# Mutating a minibinder against a universal stress protein

A methionine on a strand of the target lay at the heart of this binding site, between a helix rich in charged side chains and a stretch of backbone available for strand pairing. The target was the universal stress protein of Halarsenatibacter silvermanii, and its partner was a 77-residue minibinder.

Target sequence: MEKILLAYDGSETCDKAVGKVSELAQDLNASVTVITVVESATSAPSLQNGYSSQREEKAREMAEKCAERIGIENVNIIAKEGNPAHLICNEAEKGDFDLVVMGERGKSRIKRFLIGSTTEKVVRQSKKSVMVVK

Starting binder sequence: HYERKARKFEAWVDRLLEKGKNDPKELKAIRLFQKVGRFFLRKMLKEKGLFWFTLALRVKSGLHEMPFSNNPADANQ

Predicted starting complex, target first:
Amino acid sequence: MEKILLAYDGSETCDKAVGKVSELAQDLNASVTVITVVESATSAPSLQNGYSSQREEKAREMAEKCAERIGIENVNIIAKEGNPAHLICNEAEKGDFDLVVMGERGKSRIKRFLIGSTTEKVVRQSKKSVMVVK
Amino acid sequence: HYERKARKFEAWVDRLLEKGKNDPKELKAIRLFQKVGRFFLRKMLKEKGLFWFTLALRVKSGLHEMPFSNNPADANQ
């Protein structure tokens, strides 16, 4: 059974990917795990004021809503704080995922991925196949 | 329009399968990409909605990308 890891960040391109992942997973009879990673902006004041908790809670809520929209049974959720590219790649390896699905952030007029973006880093660093949705 | 995209995709997959024919892990990855690409090509034929994605496959020969788009502007690349 193929295992799909959807990296969801709430962007427009990621939202477009949700329906496609649902259809693909049903066709392949694959499992889906949604991973949402939030970067730490600061290490001290945000944590003291609950910023990290609020950001982590929003990340989890986004992943849960995404999982509901996928509409298949037993969608797993991973919400983490840290470096998105590293955590996504590590989870793909650790969880033995077959396909990583990501959205492309549409901030560049370049026809390739944004230089230095999380998506570009995952595509270049991952040993797993990657599907990028625009 | 869709027939040209399907031929380009299958030719791309065929080239990758030949290069990876002696590596079972690469063959498995390429065959998954084949299934994914065929699935979305069928959807594009039925629904005609705007959809754009890139499949990126990492094998020993390097990173291979195959764009899928029903946007005519992307076909001119």

All structures and changes in binding described here were predicted by computer, and none was measured experimentally.

That methionine, target M131, was met by binder F40, F53 and L55. The binder's second helix lay against the target helix carrying K20, E23, L24, D27 and L28, while its first strand made backbone hydrogen bonds with target V130, V132 and K134. Each variant was made from the incumbent, the best design up to that point, and compared with it. All mutations were in the binder.

## Variant 1: K35->I

Binder K35, in the second helix, formed a salt bridge with target E2 and rested against target L28. With isoleucine there, the variant ranked about the same and was not kept. I35 lost the bridge and only grazed L28, which suggested that the design depended little on this charge pair.

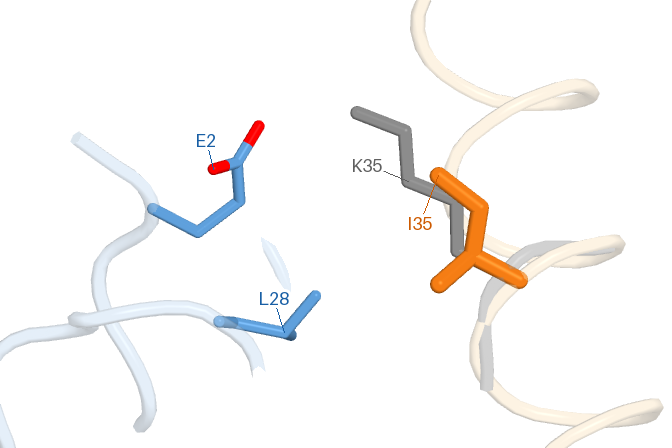
K35->I beside target E2 and L28, with the old side chain in gray, the new one in orange and target residues in blue. Each close-up shows one of several predicted models, with close polar atoms joined by dashes; the discussion ignores those that don't recur across predictions.

## Variant 2: W52->Y + L55->M + R58->L

These mutations all fell in the first strand. W52 lay against target K134 and paired with its backbone, L55 touched target M131, and R58 hydrogen-bonded to the backbone of target V123, R124 and S126. The combination ranked far worse. The binder could not be placed reliably on the target, and this variant alone could not show which mutation was responsible.

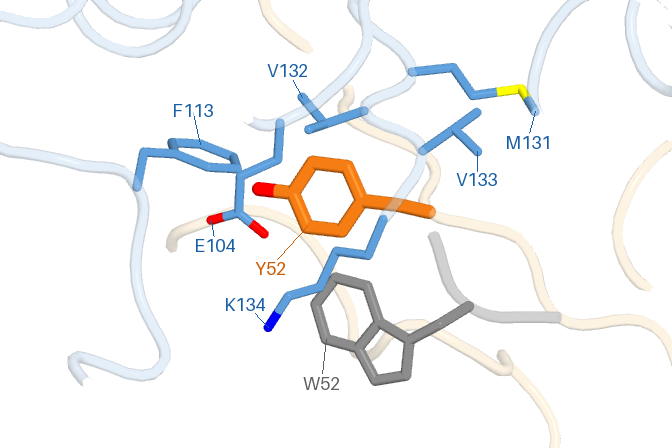
W52->Y, with the variant laid onto the earlier design's pose, among target E104, F113, M131, V132, V133 and K134.

## Variant 3: K35->P + R42->H + F51->Y

In the second helix, K35 and R42 formed salt bridges with target E2 and D27 respectively, while F51, in the following loop, touched target K20 and V133. This variant ranked far worse than the incumbent and had no dependable bound arrangement. Proline may have distorted the helix, and histidine, shorter and usually neutral, may have replaced arginine poorly, but neither effect was isolated.

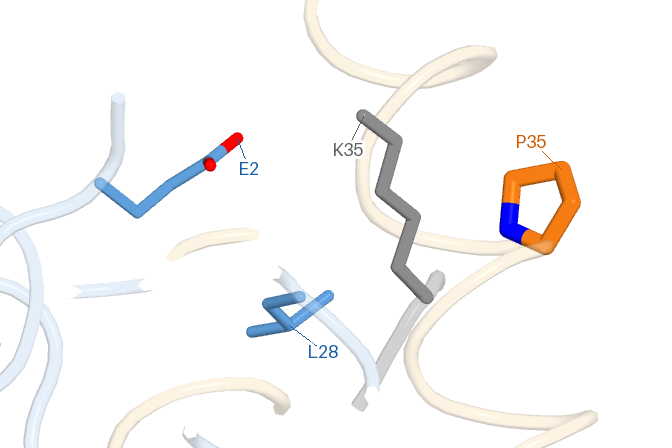
K35->P near target E2 and L28, with the variant superimposed on the earlier design's pose.

## Variant 4: F51->Y

Here the only change was a hydroxyl on the binder ring that touched target K20 and V133. The ranking hardly moved, and the incumbent stayed. Y51 still lay against K20, though no longer against V133. Since tyrosine was tolerated alone, the previous loss probably involved K35->P, R42->H or both.

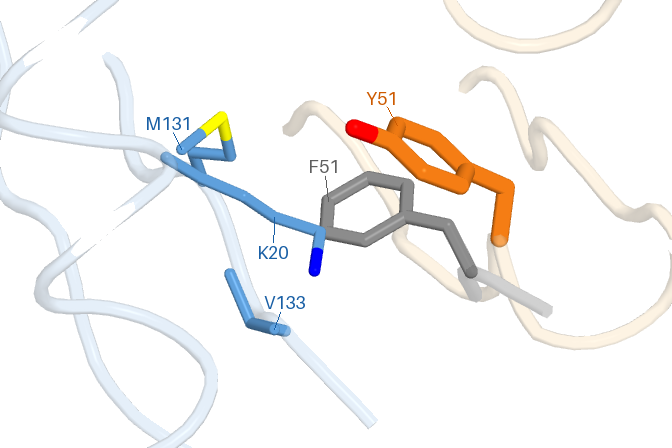
F51->Y with target K20, M131 and V133.

## Variant 5: T54->K

Binder T54 paired through its backbone with target V132. Lysine ranked level with threonine and was not adopted. The hydrogen bonding persisted, as expected for an interaction made by main-chain atoms that both residues share.

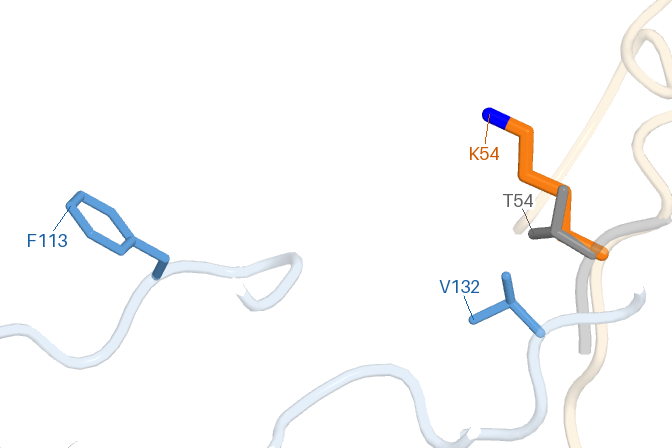
T54->K next to target F113 and V132.

## Variant 6: A29->V

A29, in the binder's second helix, had no consistent contact with the target. Enlarging it to valine left the ranking essentially unchanged. V29 just reached target S129, probably burying too little surface to matter, and alanine was retained.

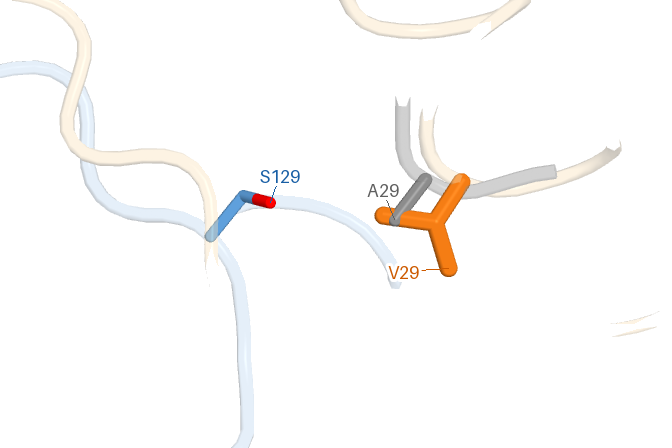
A29->V near target S129.

## Variant 7: Q77->D

The binder's C-terminal residue, Q77, made no lasting contact with the target in the incumbent. The aspartate variant ranked about the same and was set aside. D77 found no regular partner either, so its added charge presumably had little to act on.

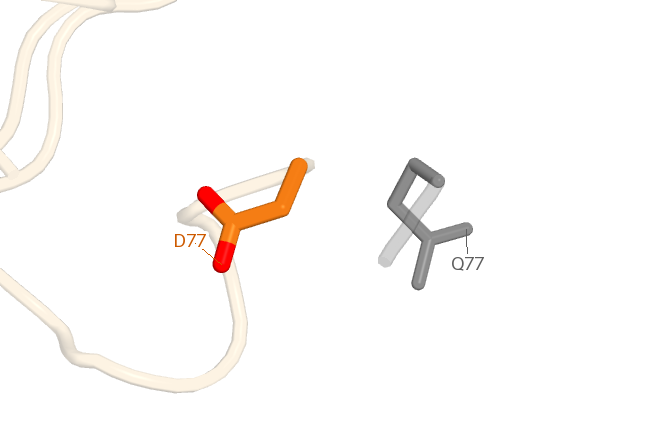
Q77->D, with the old binder laid onto the new pose and no target residue close enough to draw.

## Variant 8: R58->L

Binder R58 reached from the first strand to the backbone of target V123, R124 and S126, where a helix ended. Leucine in its place ranked worse, and the binder's position became uncertain. Arginine can donate hydrogen bonds to the free carbonyls at a helix end, whereas a leucine side chain cannot. That loss plausibly explained part of the larger drop in variant 2.

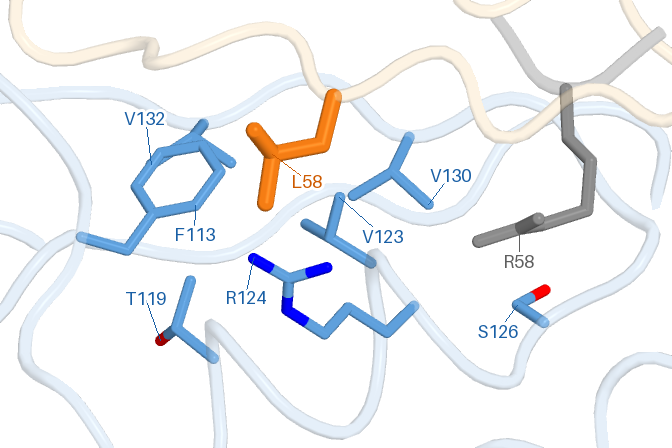
R58->L, with the variant laid onto the earlier design's pose, amid target residues including V123, R124 and S126.

## Variant 9: K43->Q

K43, in the second helix, lay against target E23 and formed a salt bridge with it. The glutamine variant ranked better and became the incumbent. Q43 hydrogen-bonded to E23 and touched target K20. Elsewhere, binder V36, T54 and R58 gained contacts with target L99, V132 and S129 respectively. A neutral amide may have suited this patch of mixed charge, satisfying the glutamate without repelling the nearby lysine.

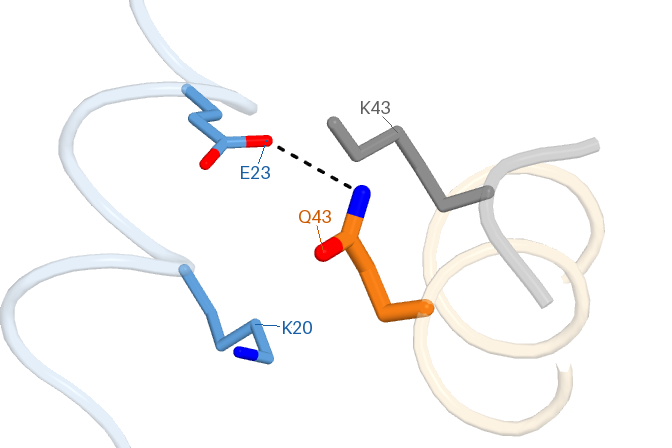
K43->Q beside target K20 and E23.

## Variant 10: K35->R + W52->R + L57->I

In the new incumbent, K35 touched target L28, W52 lay along target K134 and paired with its backbone, and L57 brushed target S129. Together the mutations ranked better, and all were carried forward.

R35 formed a salt bridge with target E2 while still touching L28. R52 kept only the backbone pairing, and I57 remained marginal. Binder L63 gained target V123, while binder F51, T54 and R58 lost side-chain contacts with target V133, V132 and V123 respectively. No single mutation could be credited, particularly as the bridge to E2 had seemed dispensable in variant 1.

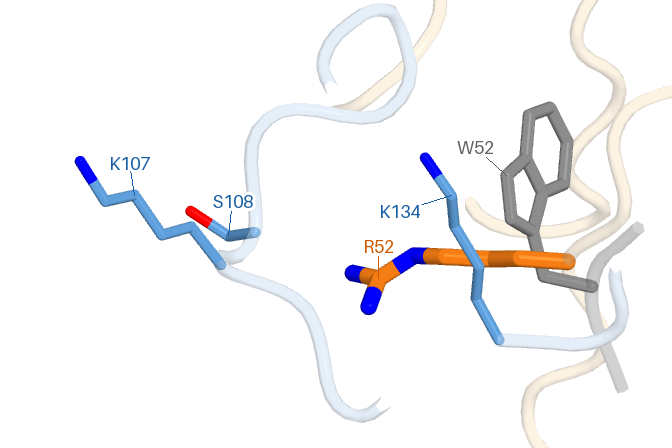
W52->R with target K107, S108 and K134.

## Variant 11: L50->E

Binder L50, in the loop before the first strand, made glancing contact with target K16. Glutamate ranked neither better nor worse, so leucine stayed. E50 formed no stable salt bridge with that lysine. Binder V36 lost target L99 and binder Q43 lost target K20, apparently at little cost.

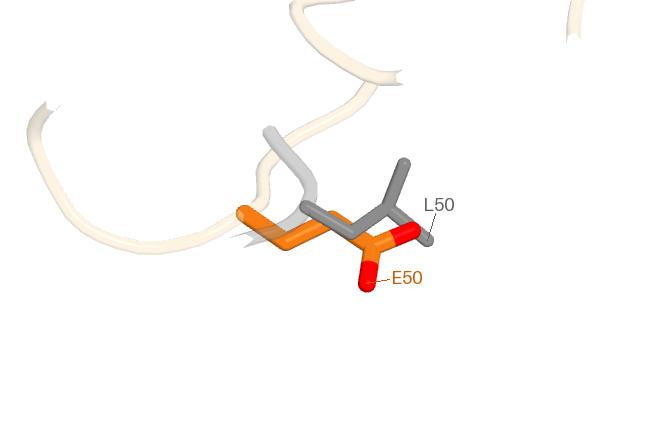
L50->E, with the old binder superimposed on the new pose and no target residue near enough to show.

## Variant 12: F40->L

From the second helix, F40 contacted target K20, L24 and M131. Leucine ranked better, giving a new incumbent. L40 retained only M131, but binder F53 now reached target K20 and V133. The smaller hydrophobic side chain may have let the helix and strand settle more comfortably against the target.

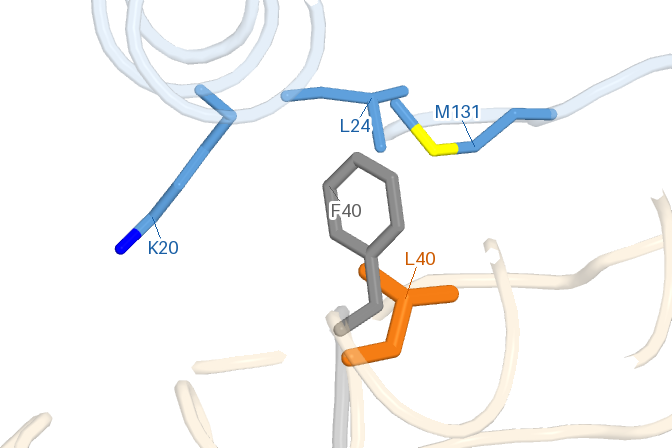
F40->L among target K20, L24 and M131.

## Variant 13: F53->Y

Binder F53 now sat against target K20, M131 and V133. Changing it to tyrosine made no real difference to the ranking, and the incumbent stood. Y53 had the same partners, so the hydroxyl seemed to be accommodated without contributing anything.

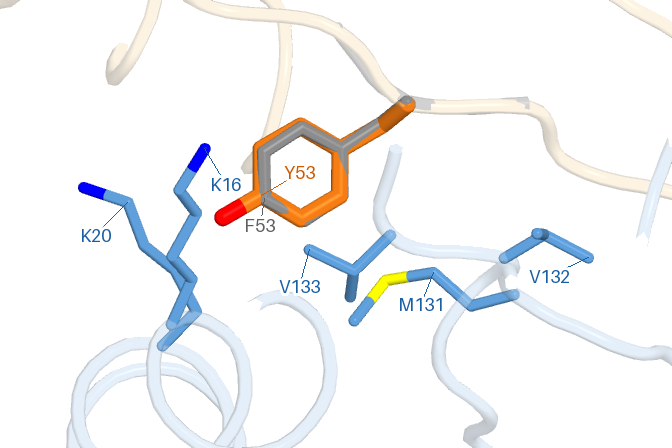
F53->Y with target K16, K20, M131, V132 and V133.

## Variant 14: A56->M

A56, in the first strand, shared backbone hydrogen bonding with target V130. The methionine variant ranked on a par with the incumbent and was not kept. M56 preserved the pairing and added contacts with target V123 and V132, while binder R35 and R58 gained hydrogen bonds to the target backbone. Why these additions brought no benefit was unclear from the contacts.

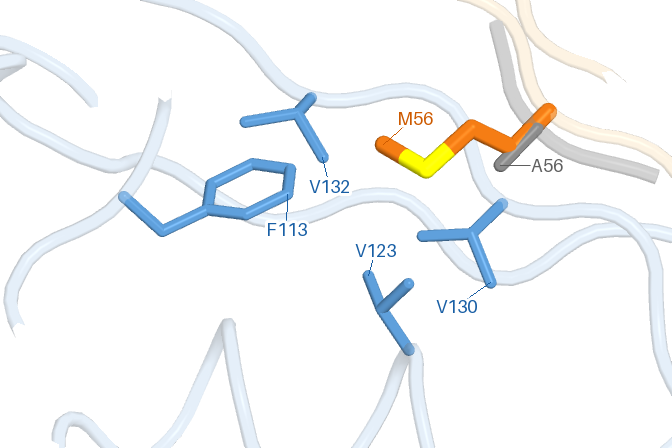
A56->M near target F113, V123, V130 and V132.

## Variant 15: K46->L

Near the end of the second helix, K46 formed a salt bridge with target E23. With leucine, the design ranked worse. L46 did not engage the target, and binder F53 lost its contacts, although binder F33, F51 and R58 gained others. The missing charge pair was a likely cause, perhaps more so because binder position 43 no longer offered E23 a positive charge.

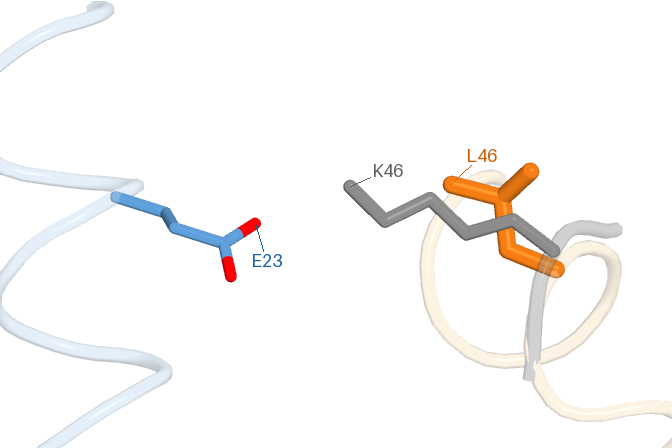
K46->L beside target E23.

## Variant 16: F51->K

In this incumbent, binder F51 only skimmed target K20. Lysine at that position ranked far worse. K51 lay against target K16, placing a positive charge in a region that already held target lysines. Repulsion, or the loss of a ring that supported the binder's loop, would fit both this result and the earlier tolerance of tyrosine.

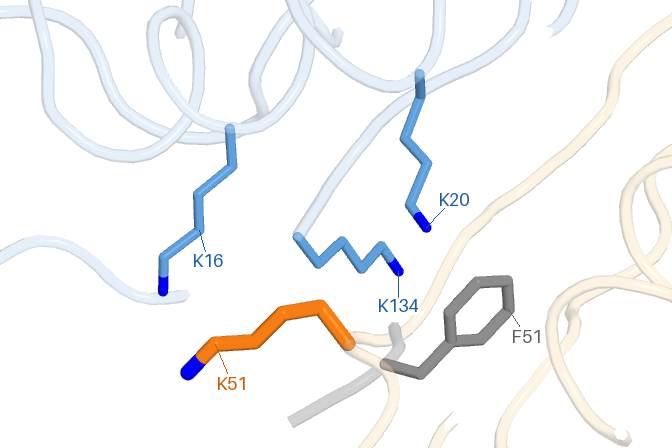
F51->K with target K16, K20 and K134.

## Variant 17: F39->L

Binder F39 spread across E23, L24 and D27 on the target helix. The leucine variant ranked worse. L39 touched target L24, D27 and L28, leaving E23 to binder Q43, which lost a hydrogen bond to target K20. Binder F53 also slipped off target K20 and V133. The broad ring probably fitted this helix surface better, even though the same substitution had helped at neighboring position 40.

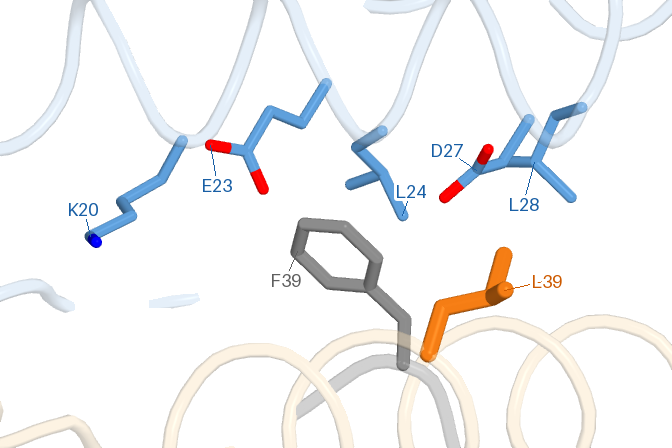
F39->L against target K20, E23, L24, D27 and L28.

## Variant 18: E47->Y

E47, just beyond the second helix, formed a salt bridge with target K20. Its replacement by tyrosine ranked far worse. Y47 scarcely reached K20. Binder F39 lost target D27 and binder F53 lost target M131, while binder R58 gained target K127. The salt bridge had likely anchored this end of the helix in a way that a neutral ring could not.

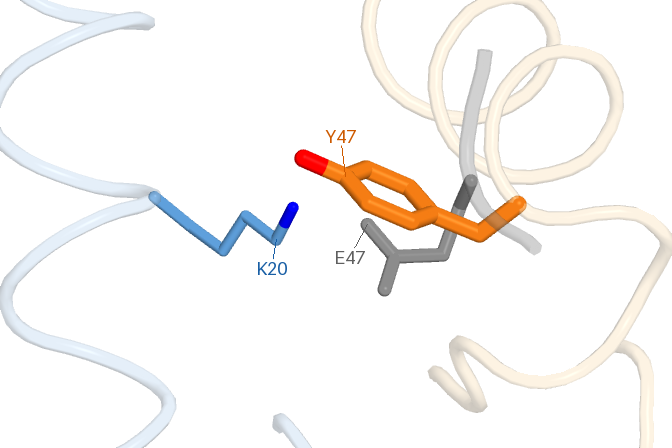
E47->Y next to target K20.

## Variant 19: F53->A

This mutation removed the binder ring that contacted target K20, M131 and V133. The variant ranked better and replaced the incumbent. A53 made only faint contact with target V132, V133 and K134. However, binder R52 gained a hydrogen bond to the backbone of target K107, and binder T54 and P67 met target F113 and I110 respectively. Removing bulk, which tyrosine had not done, may have allowed the binder to engage this target loop.

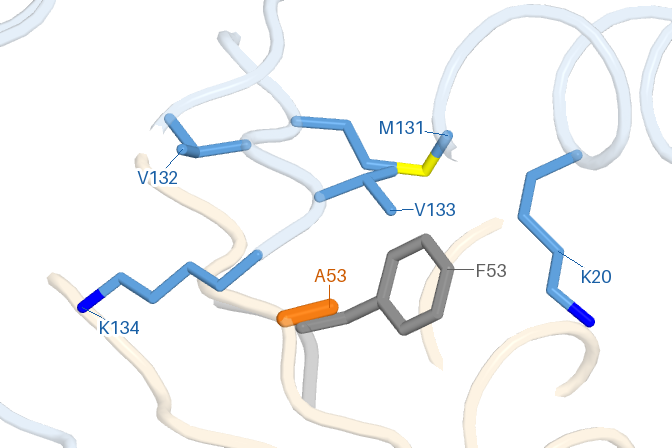
F53->A among target K20, M131, V132, V133 and K134.

## The resulting design

Variant 19 was the best design overall. It carried K35->R + F40->L + K43->Q + W52->R + F53->A + L57->I, ranked far better than the start, and had a confidently predicted interface.

Final binder sequence: HYERKARKFEAWVDRLLEKGKNDPKELKAIRLFQRVGRFLLRQMLKEKGLFRATLAIRVKSGLHEMPFSNNPADANQ

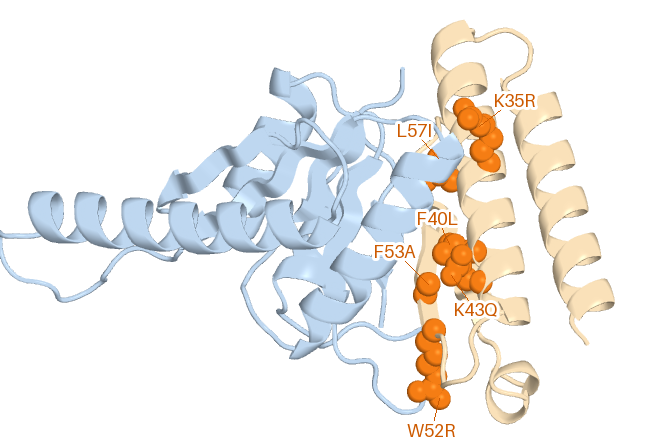
The whole final complex, with the target in pale blue, the binder in pale orange and side chains that differ from the start as orange spheres.

## What this target wants from a binder

Along the target helix, the predictions favored matched charges beside an aromatic contact: glutamate at binder position 47 for target K20, lysine at 46 for target E23, and phenylalanine at 39 over target E23 and L24. Neutral glutamine was preferred to lysine at 43, where both target charges were close. Binder R35 and R42 paired with target E2 and D27, though neither arginine was tested alone.

Around target M131, the predictions favored modest hydrophobic side chains, with leucine at binder position 40 and alanine at 53 alongside the retained L55. Binder positions 52, 54 and 56 paired with target K134, V132 and V130 through the backbone, and each accepted a different side chain. Flanking this pairing, an aromatic ring was favored at binder position 51, and arginine at 58 for the backbone at the end of a target helix. In the final model, binder P67, S69, D74 and Q77 also gathered around target I110, although no later variant tested those contacts.

The predictions argued against lysine at binder position 51, against shrinking F39 to leucine, and against trading the charged side chains at 46, 47 or 58 for hydrophobic or aromatic ones. Proline within the second helix remained suspect. Extra contacts were an unreliable guide, since a larger side chain at 56 gained nothing, while smaller ones at 40 and 53 improved predicted binding.